# Changing a two-helix minibinder against a Chitinophagaceae lipocalin-like protein

The target is a lipocalin-like domain-containing protein from Chitinophagaceae.

Target sequence: MKTASRLLALLCLCALFSCRAEPVDYNDNTAAYLTMGQWKVRECVGDGVPAADLTAYSLQFTNDGHFTARRNGQVLEGNWDLRRHPDGQSLQLRLDDSNNELAPVSNTWSLRYSDPNELKLERSGAALHLGRP

Starting binder: SLEEEYDMQYGNYQILLRQLEEVRRAMAEAAAAGESREYQEELEQRYRQLQNQLRFSREYMEQLLRAMAQ

Every structure and effect on binding described here comes from computation, not experiment.

## Trial 1: N12→S

N12, on the binder's first helix, packs against target T62 and hydrogen-bonds to the backbone of target N63. With serine, predicted binding is weaker, and no reliable pose emerges. Serine is polar too, but probably too short to reach the same backbone.

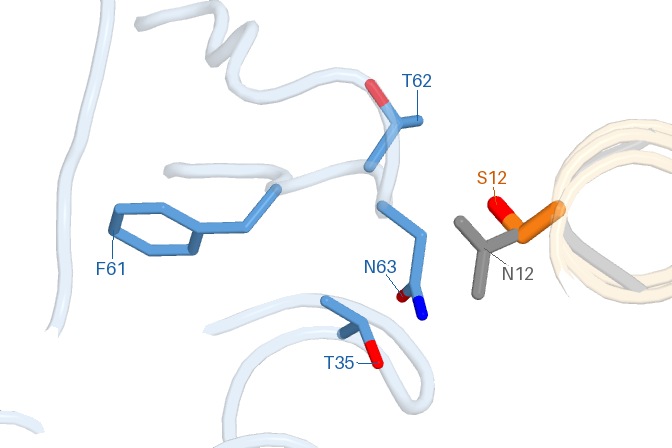
N12→S overlaid on the starting pose near target T35, F61, T62 and N63, with the old side chain gray, the new one orange and target residues blue. In every panel, a dashed line is a polar contact in that particular model; the text goes by what most predictions agree on, which may be fewer bonds.

## Trial 2: Q19→E

Binder Q19, two turns further along, also hydrogen-bonds to the backbone of target N63. Glutamate is predicted to weaken binding, leaving the placement uncertain. It lacks the amide's hydrogen-bond donor and may be repelled by nearby target D64.

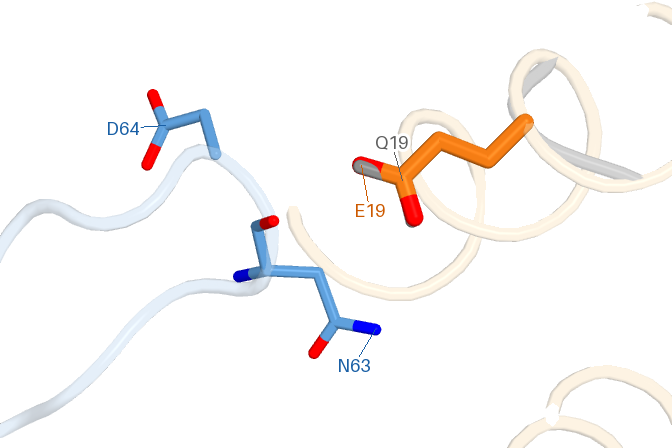
Q19→E overlaid on the starting pose beside target N63 and D64.

## Trial 3: Q9→F

Q9, in the first helix, hydrogen-bonds to the backbone of target T35 and leans on target M36. Predicted binding is weaker, with no dependable model of the complex. A phenyl ring cannot replace that hydrogen bond, which may explain the loss.

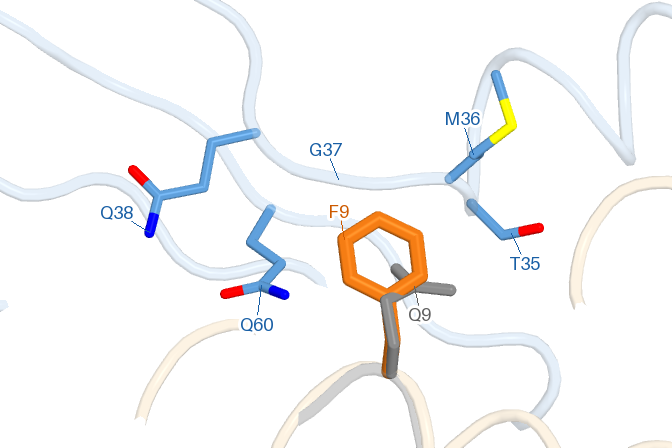
Q9→F overlaid on the starting pose near target T35, M36 and G37.

## Trial 4: L16→S + Q19→H + Q53→W

All three binder residues meet target N63: L16 by packing, Q19 and Q53 by hydrogen bonds. Q53, on the second helix, also rests against target A31 and A32. The set is predicted to weaken binding and yields no settled pose. Tryptophan may crowd the target's helix, but no single change can be blamed.

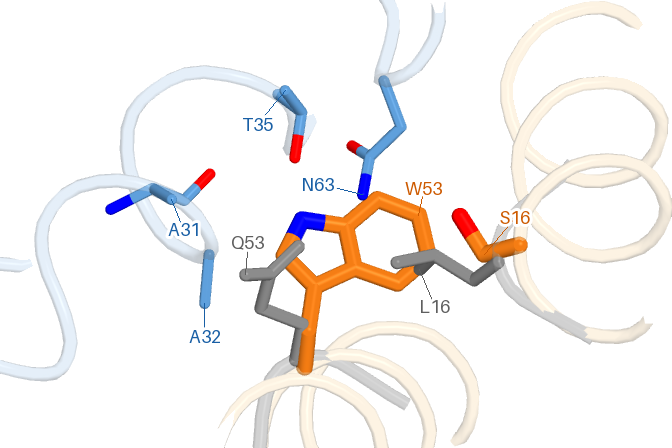
Q53→W and L16→S overlaid on the starting pose near target A31, A32, T35 and N63.

## Trial 5: M8→T + L16→N + Q19→E

Binder M8 lies against Q60 on a target strand, while L16 and Q19 contact target N63. Predicted binding is weaker, and the binder cannot be placed reliably. Q19→E was unfavorable alone and could account for this, so little is learned about the other two.

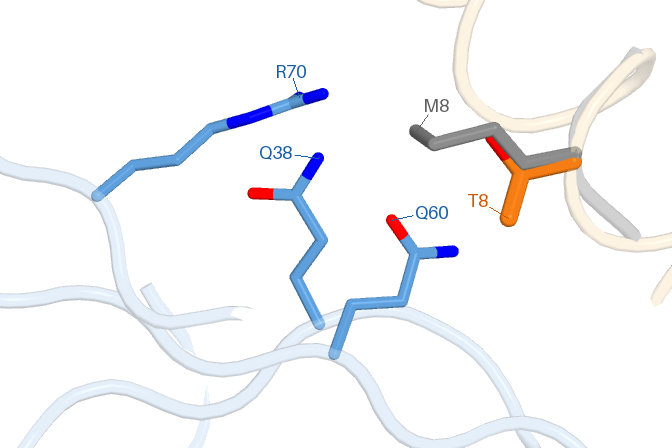
M8→T overlaid on the starting pose near target Q38, Q60 and R70.

## Trial 6: Q9→R

This change replaces the glutamine that binds target T35's backbone and touches M36. Arginine is predicted to weaken binding, with no trustworthy pose. It can donate hydrogen bonds, so length or charge is the likelier problem. The starting design remains the current lead.

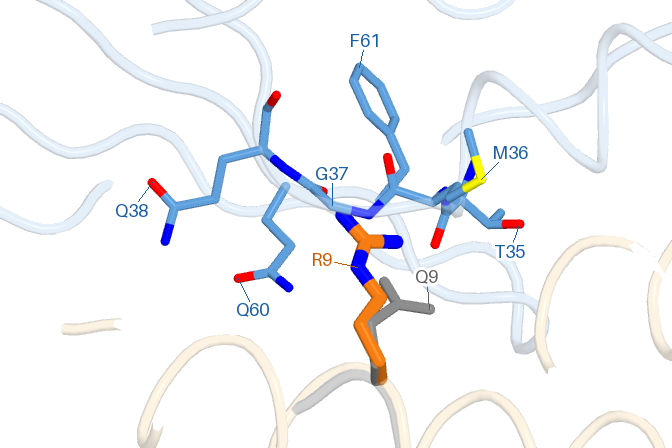
Q9→R overlaid on the starting pose near target T35, M36, G37 and Q38.

## Trial 7: N52→V + F56→Y + Y60→D

On the binder's second helix, N52 grazes target N29, F56 sits against target N29, A32 and Y33, and Y60 covers target M36 and G37. Predicted binding comes out weaker, and the docking is unresolved. Placing a carboxylate beside methionine is a plausible cost, though the effects cannot be separated.

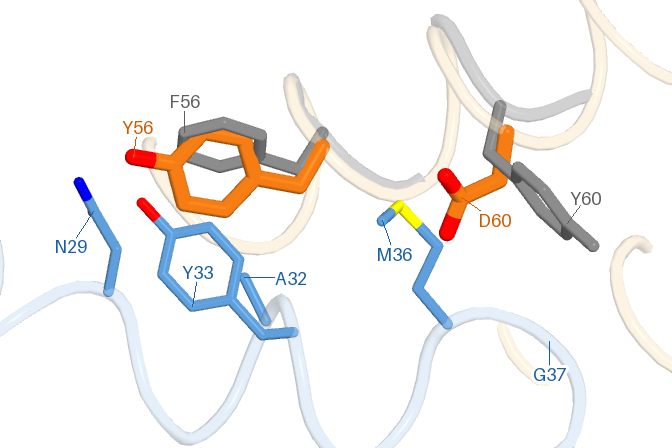
F56→Y and Y60→D overlaid on the starting pose near target N29, A32, Y33, M36 and G37.

## Trial 8: Y60→V

Here only binder Y60, the ring over target M36 and G37, changes. Valine is predicted to weaken binding and gives no convincing pose. Being hydrophobic is apparently not enough: valine has less reach than tyrosine and suits helices poorly.

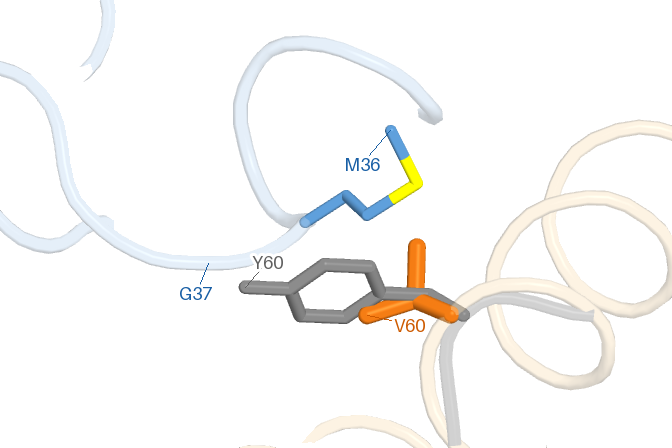
Y60→V overlaid on the starting pose beside target M36 and G37.

## Trial 9: M8→W + L16→G + F56→I

Binder M8 touches target Q60, L16 touches target N63, and F56 meets target N29, A32 and Y33. Predicted binding is stronger, and this variant becomes the current lead.

W8 spans target T35 and Q60, G16 only brushes N63, and I56 keeps N29 and A32. Binder N12 gains hydrogen bonds to the target's T35 backbone and, through its own backbone, to N63. Binder Q19 trades its hydrogen bond for packing on target D64, and binder Y60 loses target G37. The broad indole and the room freed at position 16 may let the helix seat better, but neither is tested alone.

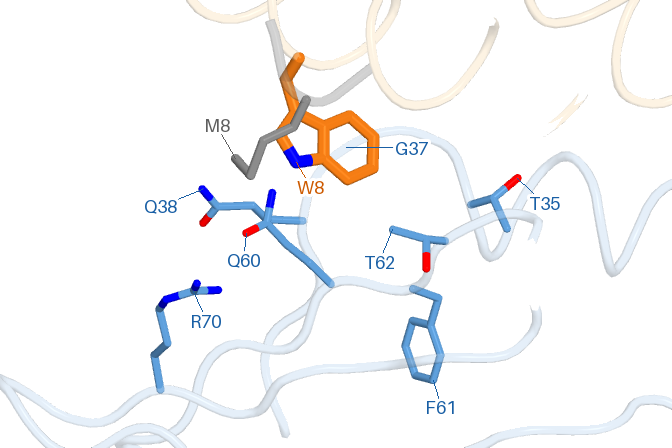
M8→W near target T35, G37, Q60, F61 and T62.

## Trial 10: E5→D

E5, near the binder's N-terminus, makes only glancing contact with target G37. With aspartate, predicted binding is much stronger, making this the current lead.

D5 itself has no lasting contact with the target. However, binder W8 now packs against target G37, Q9 hydrogen-bonds to the G37 backbone, and N12 adds a bond to the backbone of target F61. The shorter side chain may let its neighbors settle against the loop, though D5's own contacts do not explain the gain.

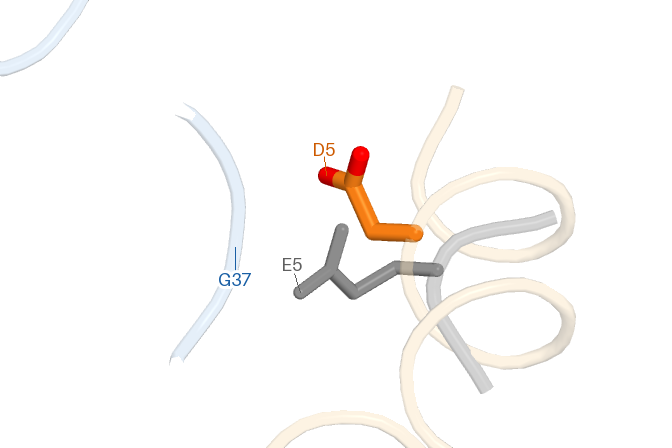
E5→D beside target G37.

## Trial 11: I15→L + Q45→M + Y60→S

Binder I15 rests on target T62, N63 and D64, Q45 skims target R84, and Y60 lies on target M36. Together the changes are predicted to weaken binding greatly, and no reliable pose remains. Losing the tyrosine ring is a suspect, given trial 8, but leucine's different branching could also matter.

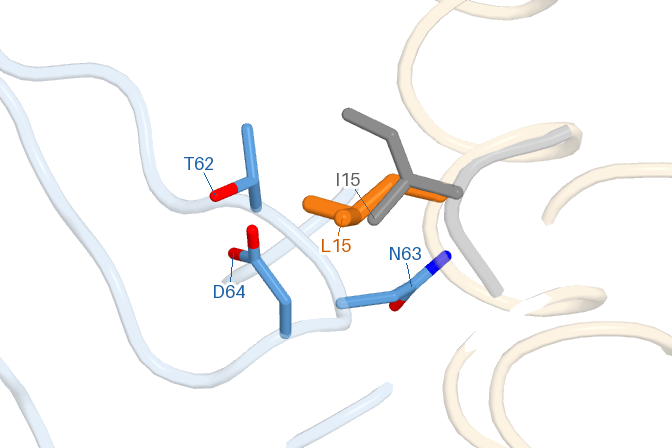
I15→L overlaid on the current lead's pose near target T62, N63 and D64.

## Trial 12: N12→A + Q45→N + N52→Q

Binder N12 now hydrogen-bonds to the backbones of target T35, F61 and N63 and packs against T62. Binder Q45 is at the fringe by target R84, and N52 hydrogen-bonds to target N29. Predicted binding is far weaker, with the binder's position undetermined. Alanine's methyl cannot form N12's side-chain bonds, a likely cause that agrees with trial 1, although the other changes may contribute.

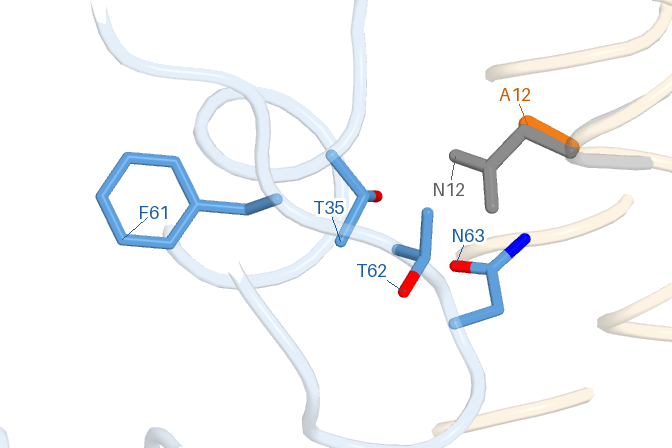
N12→A overlaid on the current lead's pose near target T35, F61, T62 and N63.

## Trial 13: Q9→W

In the current lead, binder Q9 hydrogen-bonds to the backbone of target G37. Tryptophan is predicted to weaken binding sharply, leaving no credible pose. As with phenylalanine and arginine, a larger side chain probably fits poorly where glutamine meets the target's main chain.

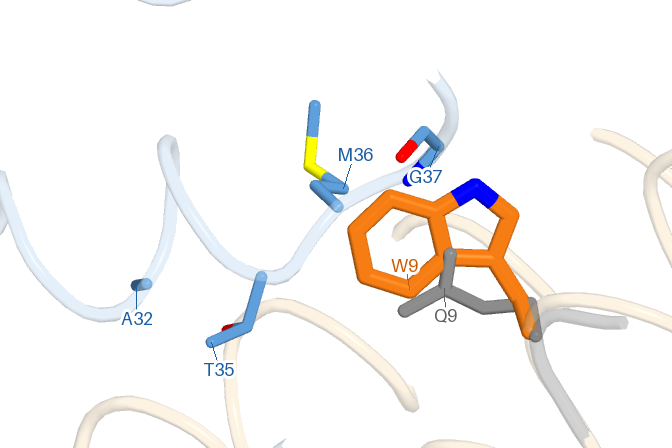
Q9→W overlaid on the current lead's pose near target A32, T35, M36 and G37.

## Trial 14: Q53→H

Binder Q53 packs against target A31 and A32 and hydrogen-bonds to target N63. Predicted binding is essentially unchanged, so the current lead keeps glutamine.

H53 preserves those contacts and adds packing and a hydrogen bond with target T35, while binder N12 gains another bond to N63. Histidine can donate and accept much as an amide does, which probably explains the tolerance. The added contacts bring no clear benefit.

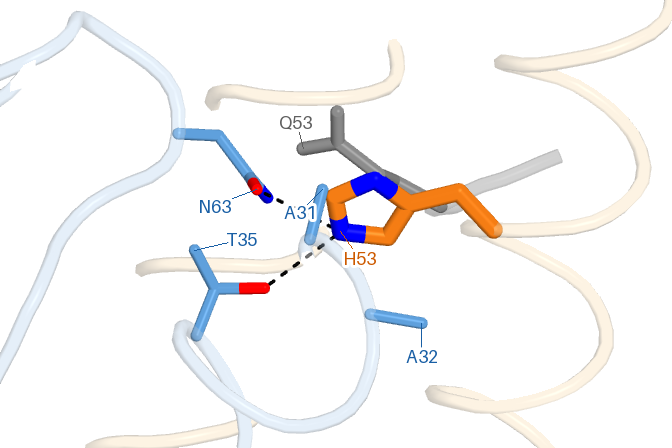
Q53→H near target A31, A32, T35 and N63.

## Trial 15: G16→A + Q19→N + A33→E

Binder G16 is just within reach of target N63, Q19 rests on target D64, and binder A33 makes no steady contact. The combination is predicted to strengthen binding and becomes the current lead.

A16 packs against target N63, N19 hydrogen-bonds to its backbone, and E33 stays off the interface. The pose shifts: binder W8 gains target T62, Q9 bonds to the T35 backbone, and N12 adds a bond to N63. Binder I15 loses target T62, and Q53 loses target A31. Alanine may fill a small gap and steady the helix while the shorter amide suits the loop, but the credit belongs to the set.

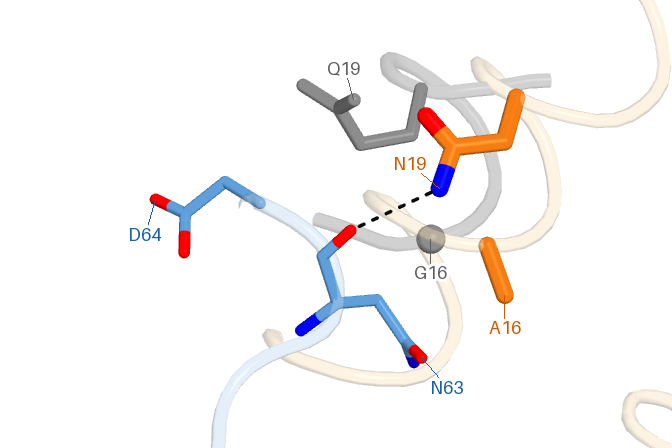
Q19→N and G16→A beside target N63 and D64.

## Trial 16: W8→Q + A16→S + N52→T

Binder W8 spreads across target T35, G37, Q60, F61 and T62. A16 sits against target N63, and N52 hydrogen-bonds to target N29. Predicted binding is much weaker, so these changes are dropped.

Q8 keeps only target Q60 and adds a hydrogen bond to target Q38. S16 hydrogen-bonds to target N63, T52 merely grazes target N29, and binder Q53 loses a bond to target T35. The new polar contacts probably cannot repay the lost indole surface and hydrogen bonds.

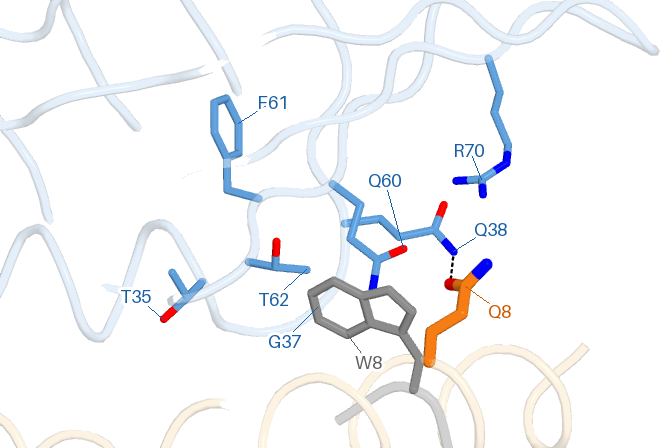
W8→Q near target T35, G37, Q38, Q60, F61 and T62.

## What this target wants from a binder

The best design comes from trial 15, with predicted binding much stronger than at the start and a confidently modelled interface. Its net changes are E5→D + M8→W + L16→A + Q19→N + A33→E + F56→I.

Final binder: SLEEDYDWQYGNYQIALRNLEEVRRAMAEAAAEGESREYQEELEQRYRQLQNQLRISREYMEQLLRAMAQ

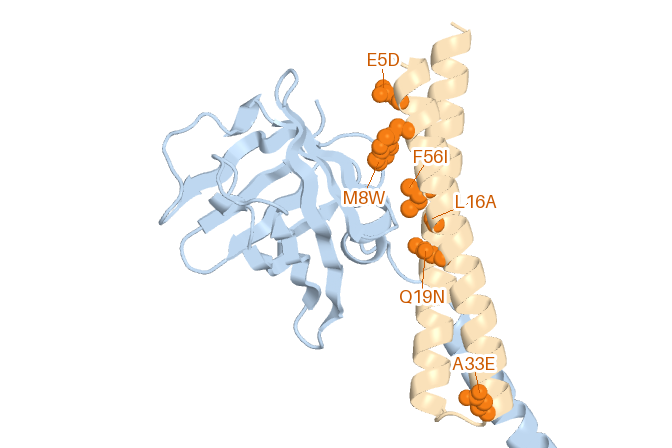
The final complex, with the target pale blue, the binder pale orange and side chains that differ from the start as orange spheres.

On the first helix, the predictions favor amides that reach the target's backbone: Q9 to target T35 and G37, N12 to target T35, F61 and N63, and N19 to target N63. Around them, they favor a broad aromatic at binder position 8, isoleucine at 15 against target N63 and D64, and a small residue at 16. The support for positions 8, 15, 16 and 19 rests largely on combined changes. Aspartate at 5 gives a large predicted gain by itself, apparently indirectly.

On the second helix, the favored design keeps N52 bonded to target N29, a polar residue at 53 (glutamine or histidine) between target T35 and N63, I56 against target N29, A32 and Y33, and tyrosine at 60 over target M36.

The predictions argue against bulkier residues at binder position 9, shortening N12, glutamate at 19, and replacing Y60 with a small side chain.